# A nanobody meets Treponema chorismate mutase

Let us begin with the starting design, a nanobody that sat with all three of its binding loops against a patch formed mostly by helices and loops of a chorismate mutase from Treponema. The structures and binding effects you will hear about were all computed rather than measured, so they may be mistaken.

The target sequence: MNGKRLYCIRGAVCCENTKDSIQENVGLLCAKVFRENMISAESLVNIQFTVTPDLDALNPATALRHYDTGVDTSAVPLFCSQEPVVRNMLPKVVRLMVTAYLPEGTAVVPSYLNGAQVLRPDLGRGSSV

The starting nanobody: EVQLLESGGGEVQPGGSLRLSCAASGFTLSDYNMHWYRQAPGKQREWVSTISVLGSTKYASSVKGRFTISRDNAKNTLYLQMSSLRAEDTAVYYCAKKRFGYGGSGSSYYWGQGTLVTVKP

The two are predicted to dock like this:
């Protein structure tokens, strides 16, 4: 209300199916999204994750809870679901959507990391939404 | 296409220093976790160091405190600063990037050609 609006910010990261790889890469993705969009704990509404079925070693929500992103997410609702299985889908990817209040007019910055860039070939540096 | 080109290897005395470079093309280096590996004669390729997309670093115990991984995003170049070199550091050094994507498993890497480091008495 005080000059803020609700925004959804997307991201994705590829990783190996191990606890360590999922922990590290999900944590890095969240930290980058928070940093690039100047997210504070007070502005976060929820974070939704999806995983491909070949990533079953660790829940991404658990990975975030145990990673110091620089933003306290302990009270933020987290939800994780399995990504739809579709022929020729990108394997070994965790996606997220962060819902947060940000100043009206914010140009949100999505993050596609560590091979997930193929999901948004239309995005380039400095022009992506 | 992804290309990785290592340079900066050579001969050095024990206790000496070298800086390796890896010029990357076909991708933005800072968007990926990047790695150094090495392979000594007759041995398997072993992990040396990693720099994450956020710039955090990890090192194999055998090189921790002596080697520093870094990058220059403007030059799209990865570095490995090596100091206090020992005979056991003699190897071909490779920079590496994971192969994620459609049809890929993520278990393989793109490799450079490698650069030889020889530490001789």
């Amino acid at each position: 209300m005080n000059g803020k609006r609700l925004y959804c910010i997307r991201g994705a990261v590829c990783c190996e199916n191990t606890k360590d790889s999922i922990q590290e890469n999900v944590g890095l993705l969240c930290a980058k999204v928070f940093r690039e969009n100047m997210i504070s704990a007070e502005s976060l509404v929820n974070i939704q994750f999806t995983v491909t079925p070949d990533l079953d070693a660790l829940n991404p929500a658990t990975a975030l809870r145990h990673y110091d992103t620089g933003v306290d997410t302990s009270a933020v609702p987290l939800f994780c679901s399995q990504e739809p299985v579709v022929r020729n889908m990108l394997p070994k990817v965790v996606r997220l959507m962060v819902t947060a209040y940000l100043p009206e007019g914010t140009a949100v910055v999505p993050s596609y990391l560590n091979g997930a860039q193929v999901l948004r070939p239309d995005l380039g540096r400095g022009s992506s939404v | 296409e992804v290309q990785l080109l290592e340079s900066g290897g050579g001969e050095v005395q024990p206790g000496g220093s070298l800086r390796l470079s890896c010029a990357a093309s076909g991708f933005t280096l800072s968007d990926y976790n990047m790695h150094w590996y090495r392979q000594a004669p007759g041995k398997q390729r072993e992990w040396v160091s990693t720099i994450s997309v956020l710039g955090s670093t990890k090192y194999a115990s055998s090189v921790k405190g002596r080697f520093t991984i870094s990058r220059d995003n403007a030059k799209n170049t990865l570095y490995l600063q090596m100091s206090s070199l020992r005979a056991e550091d003699t190897a071909v050094y490779y920079c590496a990037k994971k192969r994620f994507g459609y049809g890929g498993s993520g278990s393989s890497y793109y490799w450079g050609q490698g650069t030889l480091v020889t530490v001789k008495p």

I number residues sequentially along each chain, without an antibody numbering scheme.

In the binder's first loop, CDR1, Asp31, Tyr32 and Asn33 gathered around target Asn114, and Asn33 also hydrogen-bonded to target Asn25. CDR2 lay along a helix, with Ser52, Val53 and Leu54 against target Leu28 and Lys58 in a salt bridge with target Glu24. In CDR3, Lys98 paired with target Glu16, Phe100 rested on target Cys14, Cys15 and Asn114, and Tyr102 met target Met89, Leu90 and Val118.

Each design was built from the best one so far, which I call the baseline, and was compared with it. Every change was in the binder.

## CDR1 and CDR3 against the target's loops

Where Asp31Ser was made, predicted affinity was preserved. This CDR1 position held target Asn114 through a hydrogen bond between the two backbones. Serine kept that bond and added a backbone hydrogen bond to target Gln117. The acidic side chain therefore seemed dispensable, but with nothing gained overall, the starting design remained the baseline.

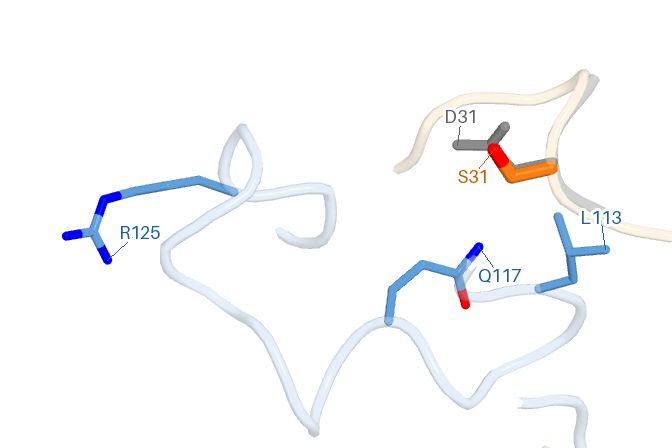
Asp31Ser near target Leu113, Gln117 and Arg125, with the old side chain gray, the new one orange and the target's residues blue. Here and below, any dashes link polar atoms that lie close in one sampled model; the text follows the consensus of the predictions, so the two can differ.

Under Tyr102Ala, computed affinity for the target went down sharply. The tyrosine in CDR3 had lain against target Met89, Leu90 and Val118, and with alanine there the nanobody could not be placed reliably. Those three side chains are hydrophobic, and a lone methyl group probably could not cover them as a broad ring did. The tyrosine stayed.

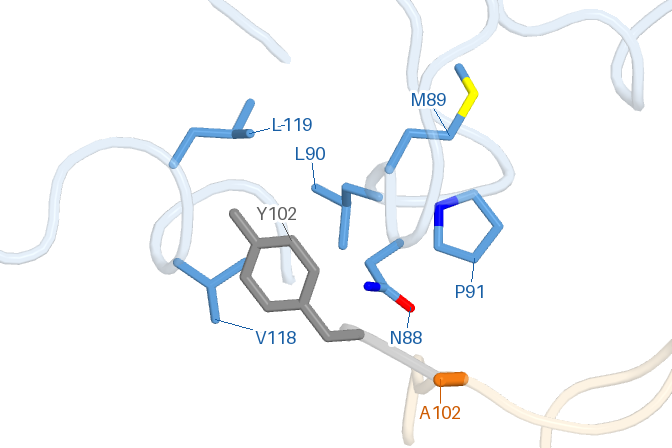
Tyr102Ala, laid onto the earlier design's pose, with target Asn88, Met89, Leu90, Pro91, Val118 and Leu119.

The verdict on Gly103Ala, one step along the loop, was essentially unchanged predicted binding. Neither residue made a lasting contact with the target. Glycine can adopt backbone shapes that other residues find costly, but that freedom did not seem necessary here. The baseline stood.

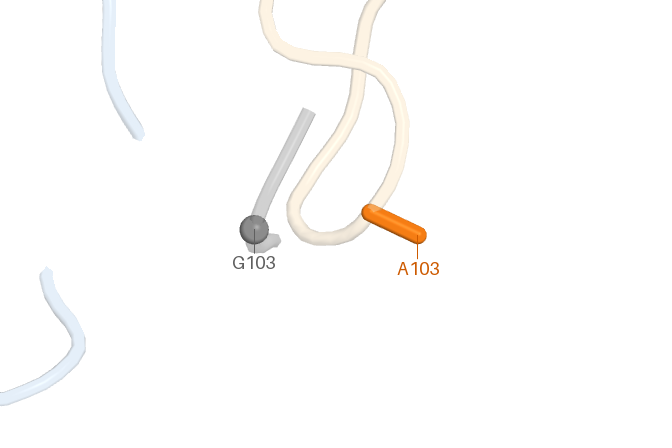
Gly103Ala, with no target residue near enough to be drawn.

In terms of modelled binding, the design combining Phe100Met and Ser107Arg was severely impaired. Phe100 had pressed against target Cys14, Cys15 and Asn114, while Ser107 only grazed target Glu16. Afterwards, no trustworthy arrangement of the complex emerged. Trading a flat ring for a flexible chain may have loosened the fit, or the long, charged arginine may have disturbed CDR3. I cannot separate the two changes, and neither was kept.

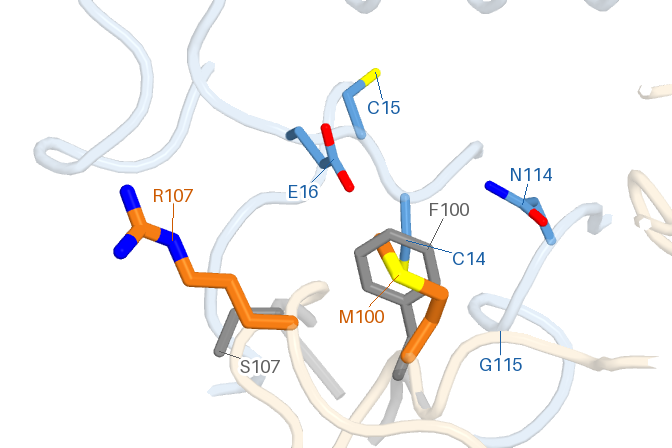
Phe100Met and Ser107Arg with target Cys14, Cys15, Glu16, Asn114 and Gly115.

As a result of Asn33Ser and Ser107His together, expected affinity decreased greatly. Asn33 had linked two parts of the target, with a hydrogen bond to Asn25 and a backbone hydrogen bond to Asn114, whereas Ser107 sat at the fringe by target Glu16. The new design's position on the target was uncertain. Serine may have been too short to stand in for asparagine, though the bulkier histidine could also have been responsible. Both changes were dropped.

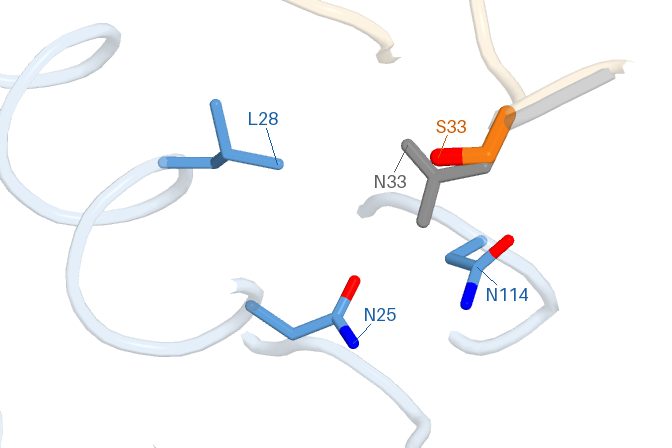
Asn33Ser, laid onto the earlier design's pose, with target Asn25, Leu28 and Asn114.

With Tyr102Pro, the binder was predicted to hold the target far less tightly. In place of the ring's contacts with target Met89, Leu90 and Val118, there was no dependable binding arrangement. Proline is nonpolar, but it is compact and restricts the backbone. Since alanine had also fared badly, loss of the large ring was the simplest shared explanation. The baseline did not move.

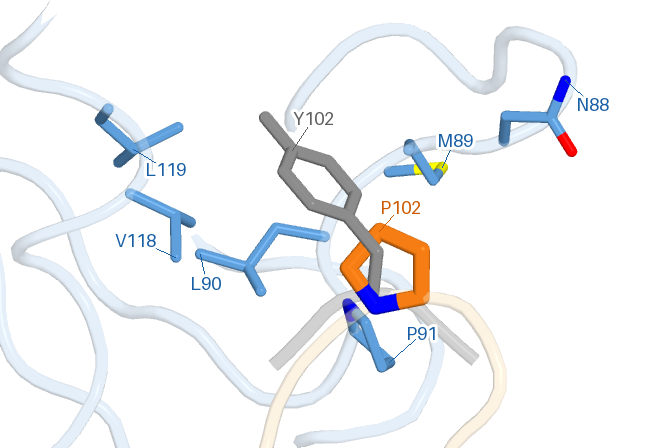
Tyr102Pro with target Asn88, Met89, Leu90, Pro91, Val118 and Leu119.

## The helix under CDR2, and the tip of CDR3

Where Ser52Tyr was introduced, modelled affinity climbed steeply. The small serine in CDR2 had reached only target Leu28, while tyrosine spread across Glu24, Asn25 and Leu28, on neighbouring turns of the helix. Elsewhere, binder Ser56 gained a hydrogen bond to target Glu24, and binder Asn33 settled against target Asn114.

There were trade-offs. Binder Tyr32 lost its contacts with target Gln117, binder Val53 left target Leu28, and binder Lys98 came near another positive charge, target Lys92. Broader coverage of the helix plausibly outweighed these, and this design became the baseline.

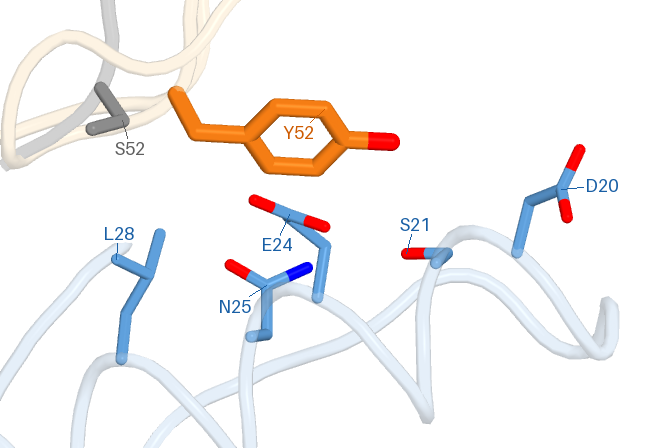
Ser52Tyr with target Asp20, Ser21, Glu24, Asn25 and Leu28.

Under Ser105Ala, predicted affinity held steady. In the new baseline, this CDR3 serine only brushed target Asp54, Pro91 and Lys92, and alanine made no persistent contact. The hydroxyl apparently contributed little, and the change was not carried forward.

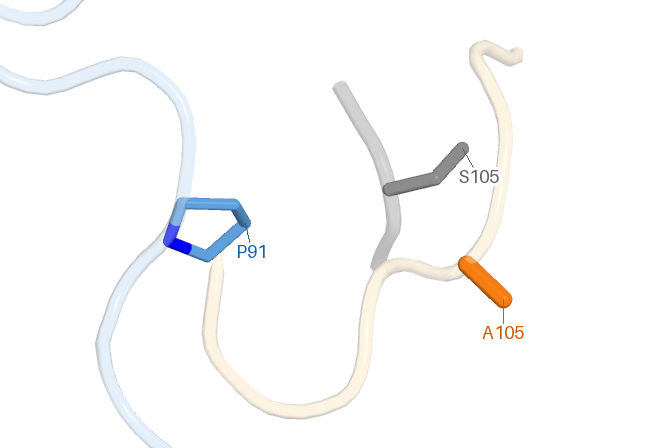
Ser105Ala with target Pro91.

The computed verdict on Tyr102Ala, now made with Tyr52 in place, was greatly reduced binding. Once again, removing the ring that covered target Met89, Leu90 and Val118 left the complex without a convincing geometry. The gain on the helix did not seem able to make up for a loss at this hydrophobic patch, so the baseline kept both tyrosines.

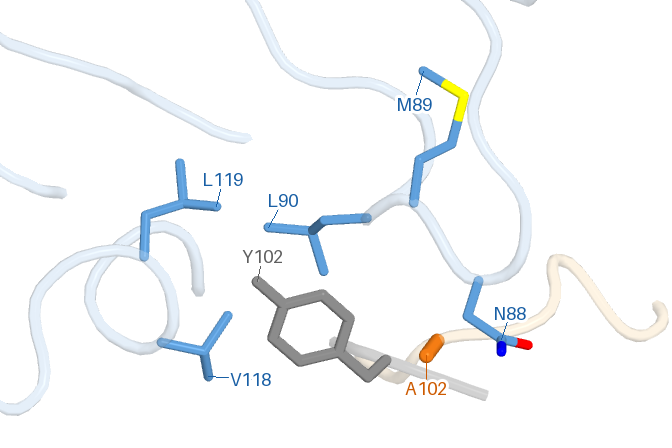
Tyr102Ala with target Asn88, Met89, Leu90, Val118 and Leu119.

As for the design pairing Tyr52Leu with Tyr102Pro, its predicted binding was badly impaired. It gave up one ring on target Glu24, Asn25 and Leu28 and another on target Met89, Leu90 and Val118, and its new contacts could not be read with confidence. Proline alone had been very damaging earlier, so this told us little about leucine at position 52. The pair was set aside.

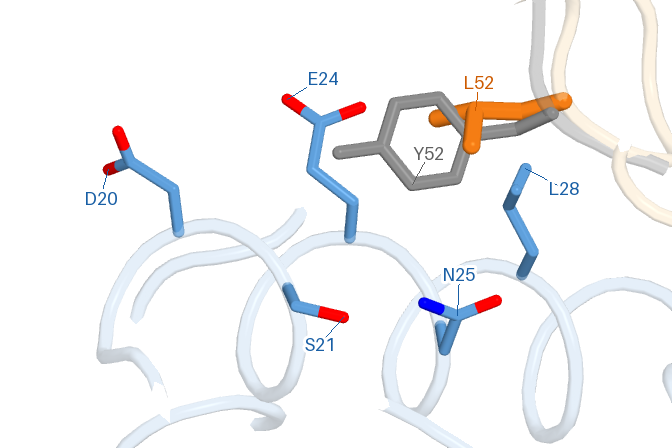
Tyr52Leu with target Asp20, Ser21, Glu24, Asn25 and Leu28.

## CDR1 beside target Asn114

As a result of Tyr32Phe, computed affinity held. With or without its hydroxyl, the ring lay on target Asn114 and Gly115. Phenylalanine also met Ser127 and Val129 at the end of the target chain. Binder Val2 and Phe27 touched that valine too, and binder Lys97 hydrogen-bonded to its backbone. Chain ends are often mobile, which may be why these extra contacts brought no clear benefit. Tyr32 remained.

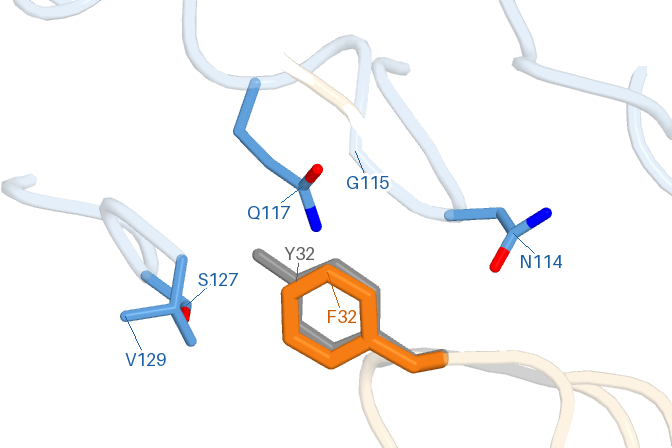
Tyr32Phe with target Asn114, Gly115, Gln117, Ser127 and Val129.

With Asp31Phe, the binder appeared in the prediction to bind less tightly. In the baseline, Asp31 made backbone hydrogen bonds to target Asn114 and Gln117. Phenylalanine lost both and leaned on target Val129, while binder Tyr52 and Ser56 picked up contacts with target Ser21 and Glu24, respectively. Recall that serine had supported both bonds at no cost. That suggested the bulky ring had pulled the backbone away from its partners, and the change was discarded.

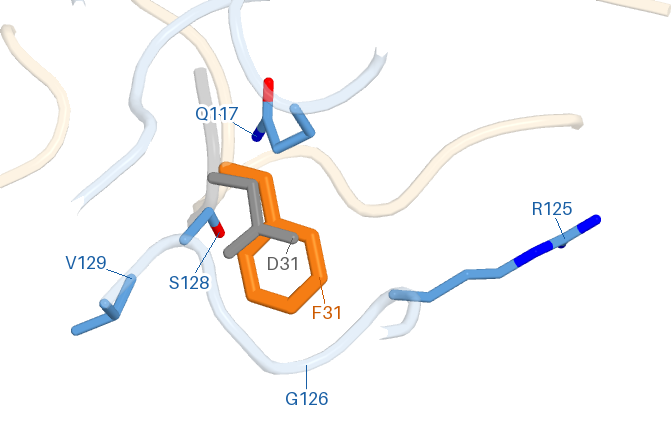
Asp31Phe with target Gln117, Arg125, Gly126, Ser128 and Val129.

## CDR3 around target Glu16 and Lys92

Where Lys98His and Phe100Tyr were made together, expected affinity was preserved. Histidine stayed against target Glu16, replacing the salt bridge with a hydrogen bond, and the like-charge encounter with target Lys92 disappeared. Tyr100 retained the phenylalanine's contacts with target Cys14, Cys15, Lys92 and Asn114, and added a hydrogen bond to the backbone of Glu16. Both changes may have been neutral, or they may have cancelled out. Neither entered the baseline.

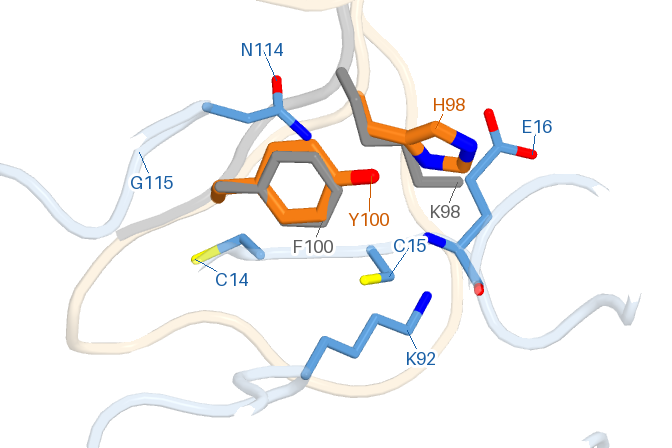
Lys98His and Phe100Tyr with target Cys14, Cys15, Glu16, Lys92, Asn114 and Gly115.

Under Gly104Ile, modelled affinity for the target went up. Glycine and isoleucine both merely skimmed target Pro91, and binder Lys98 actually lost its salt bridge to target Glu16, so the contacts did not explain the gain. A branched side chain might have steadied the loop, but that is conjecture. Ile104 joined Tyr52 in the baseline.

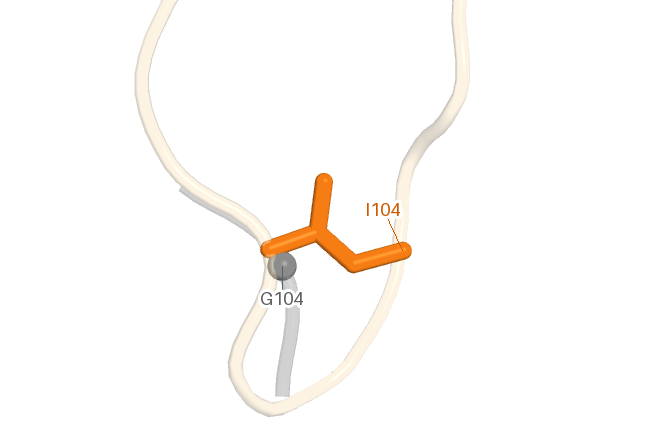
Gly104Ile, with no target residue within drawing range.

The verdict on Lys98Ala with Ser107Asn was improved predicted binding. Alanine still touched target Glu16, but no longer placed a positive charge beside target Lys92. Ser107 had no stable contact in the baseline, whereas asparagine lightly touched target Asn17 and Lys92. Binder His35 also gained a hydrogen bond to target Glu16.

One reading is that the lysine, already without its salt bridge, had become mostly a source of repulsion and crowding. Neither change was tried alone, however, so the credit belonged to the pair, and both went into the baseline.

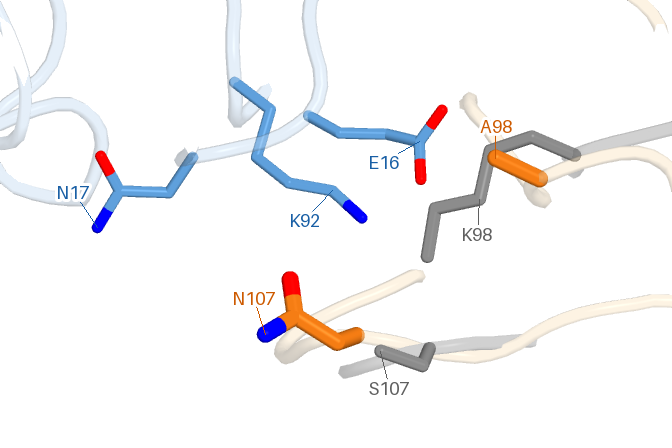
Lys98Ala and Ser107Asn with target Glu16, Asn17 and Lys92.

In computed binding, the Ile104Asp design was strongly impaired. Isoleucine had made glancing contact with target Pro91 and Lys92. Aspartate still grazed Pro91, and binder Asn107 even gained a hydrogen bond to Lys92. Such small shifts did not account for so large a loss. Perhaps a charged group altered the loop's preferred shape or was costly to shield from water. Isoleucine stayed.

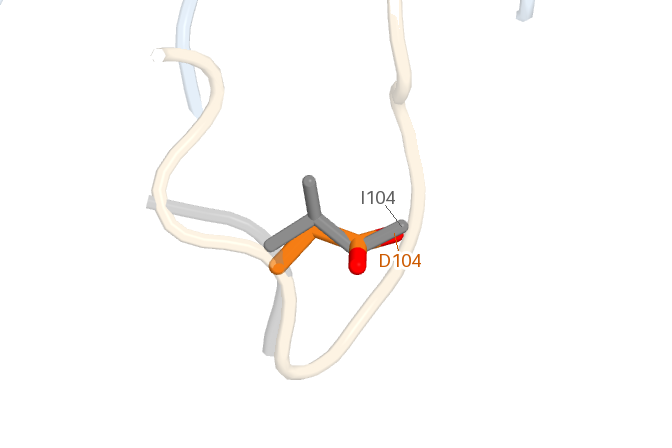
Ile104Asp, with no target residue close enough to appear.

## CDR2 beside target Glu24

As a result of Ser56Leu, predicted affinity stayed about level. Serine had hydrogen-bonded to target Glu24. Leucine instead rested against Glu24 and Leu28, and binder Lys58 also came to lie against that glutamate. Added packing seemed to repay the lost polar bond about evenly, and the baseline kept its serine.

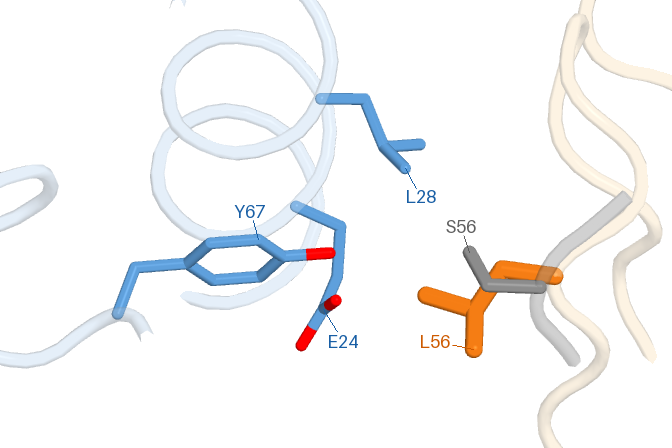
Ser56Leu with target Glu24, Leu28 and Tyr67.

## The whole interface

The best design overall carried Ser52Tyr, Lys98Ala, Gly104Ile and Ser107Asn. It was predicted to bind far better than the starting nanobody, and its interface was modelled with confidence.

Its sequence: EVQLLESGGGEVQPGGSLRLSCAASGFTLSDYNMHWYRQAPGKQREWVSTIYVLGSTKYASSVKGRFTISRDNAKNTLYLQMSSLRAEDTAVYYCAKARFGYGISGNSYYWGQGTLVTVKP

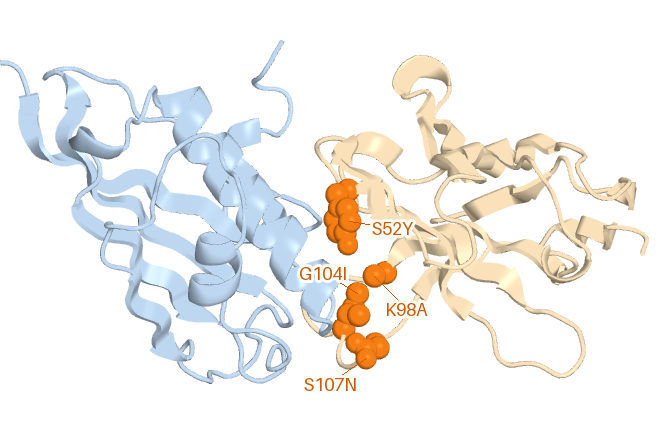
The whole final complex, with the target pale blue, the binder pale orange and the side chains that differ from the start as orange spheres.

So what did this target want from a binder? The predictions favored broad aromatic side chains at two places: binder Tyr52 across the target helix at Glu24, Asn25 and Leu28, and binder Tyr102 on the hydrophobic patch of Met89, Leu90 and Val118. They were also consistent with keeping a ring at position 100 and asparagine at 33, although those positions were only changed in combination with others.

Around these anchors, they favored a small polar residue at position 31, leaving its backbone bonded to target Asn114, and isoleucine over glycine or aspartate at 104. Near target Glu16 and Lys92, they preferred the uncharged pair Ala98 and Asn107, in a design where binder His35 and Tyr109 supplied hydrogen bonds to the glutamate. Positions 32, 56, 103 and 105 tolerated the changes tried without a clear gain.

On these predictions, the things to avoid were stripping the ring from position 102, putting a bulky ring at 31 and placing aspartate at 104. Nor was it enough simply to add contacts, since new ones with the target's tail brought no improvement in computed binding.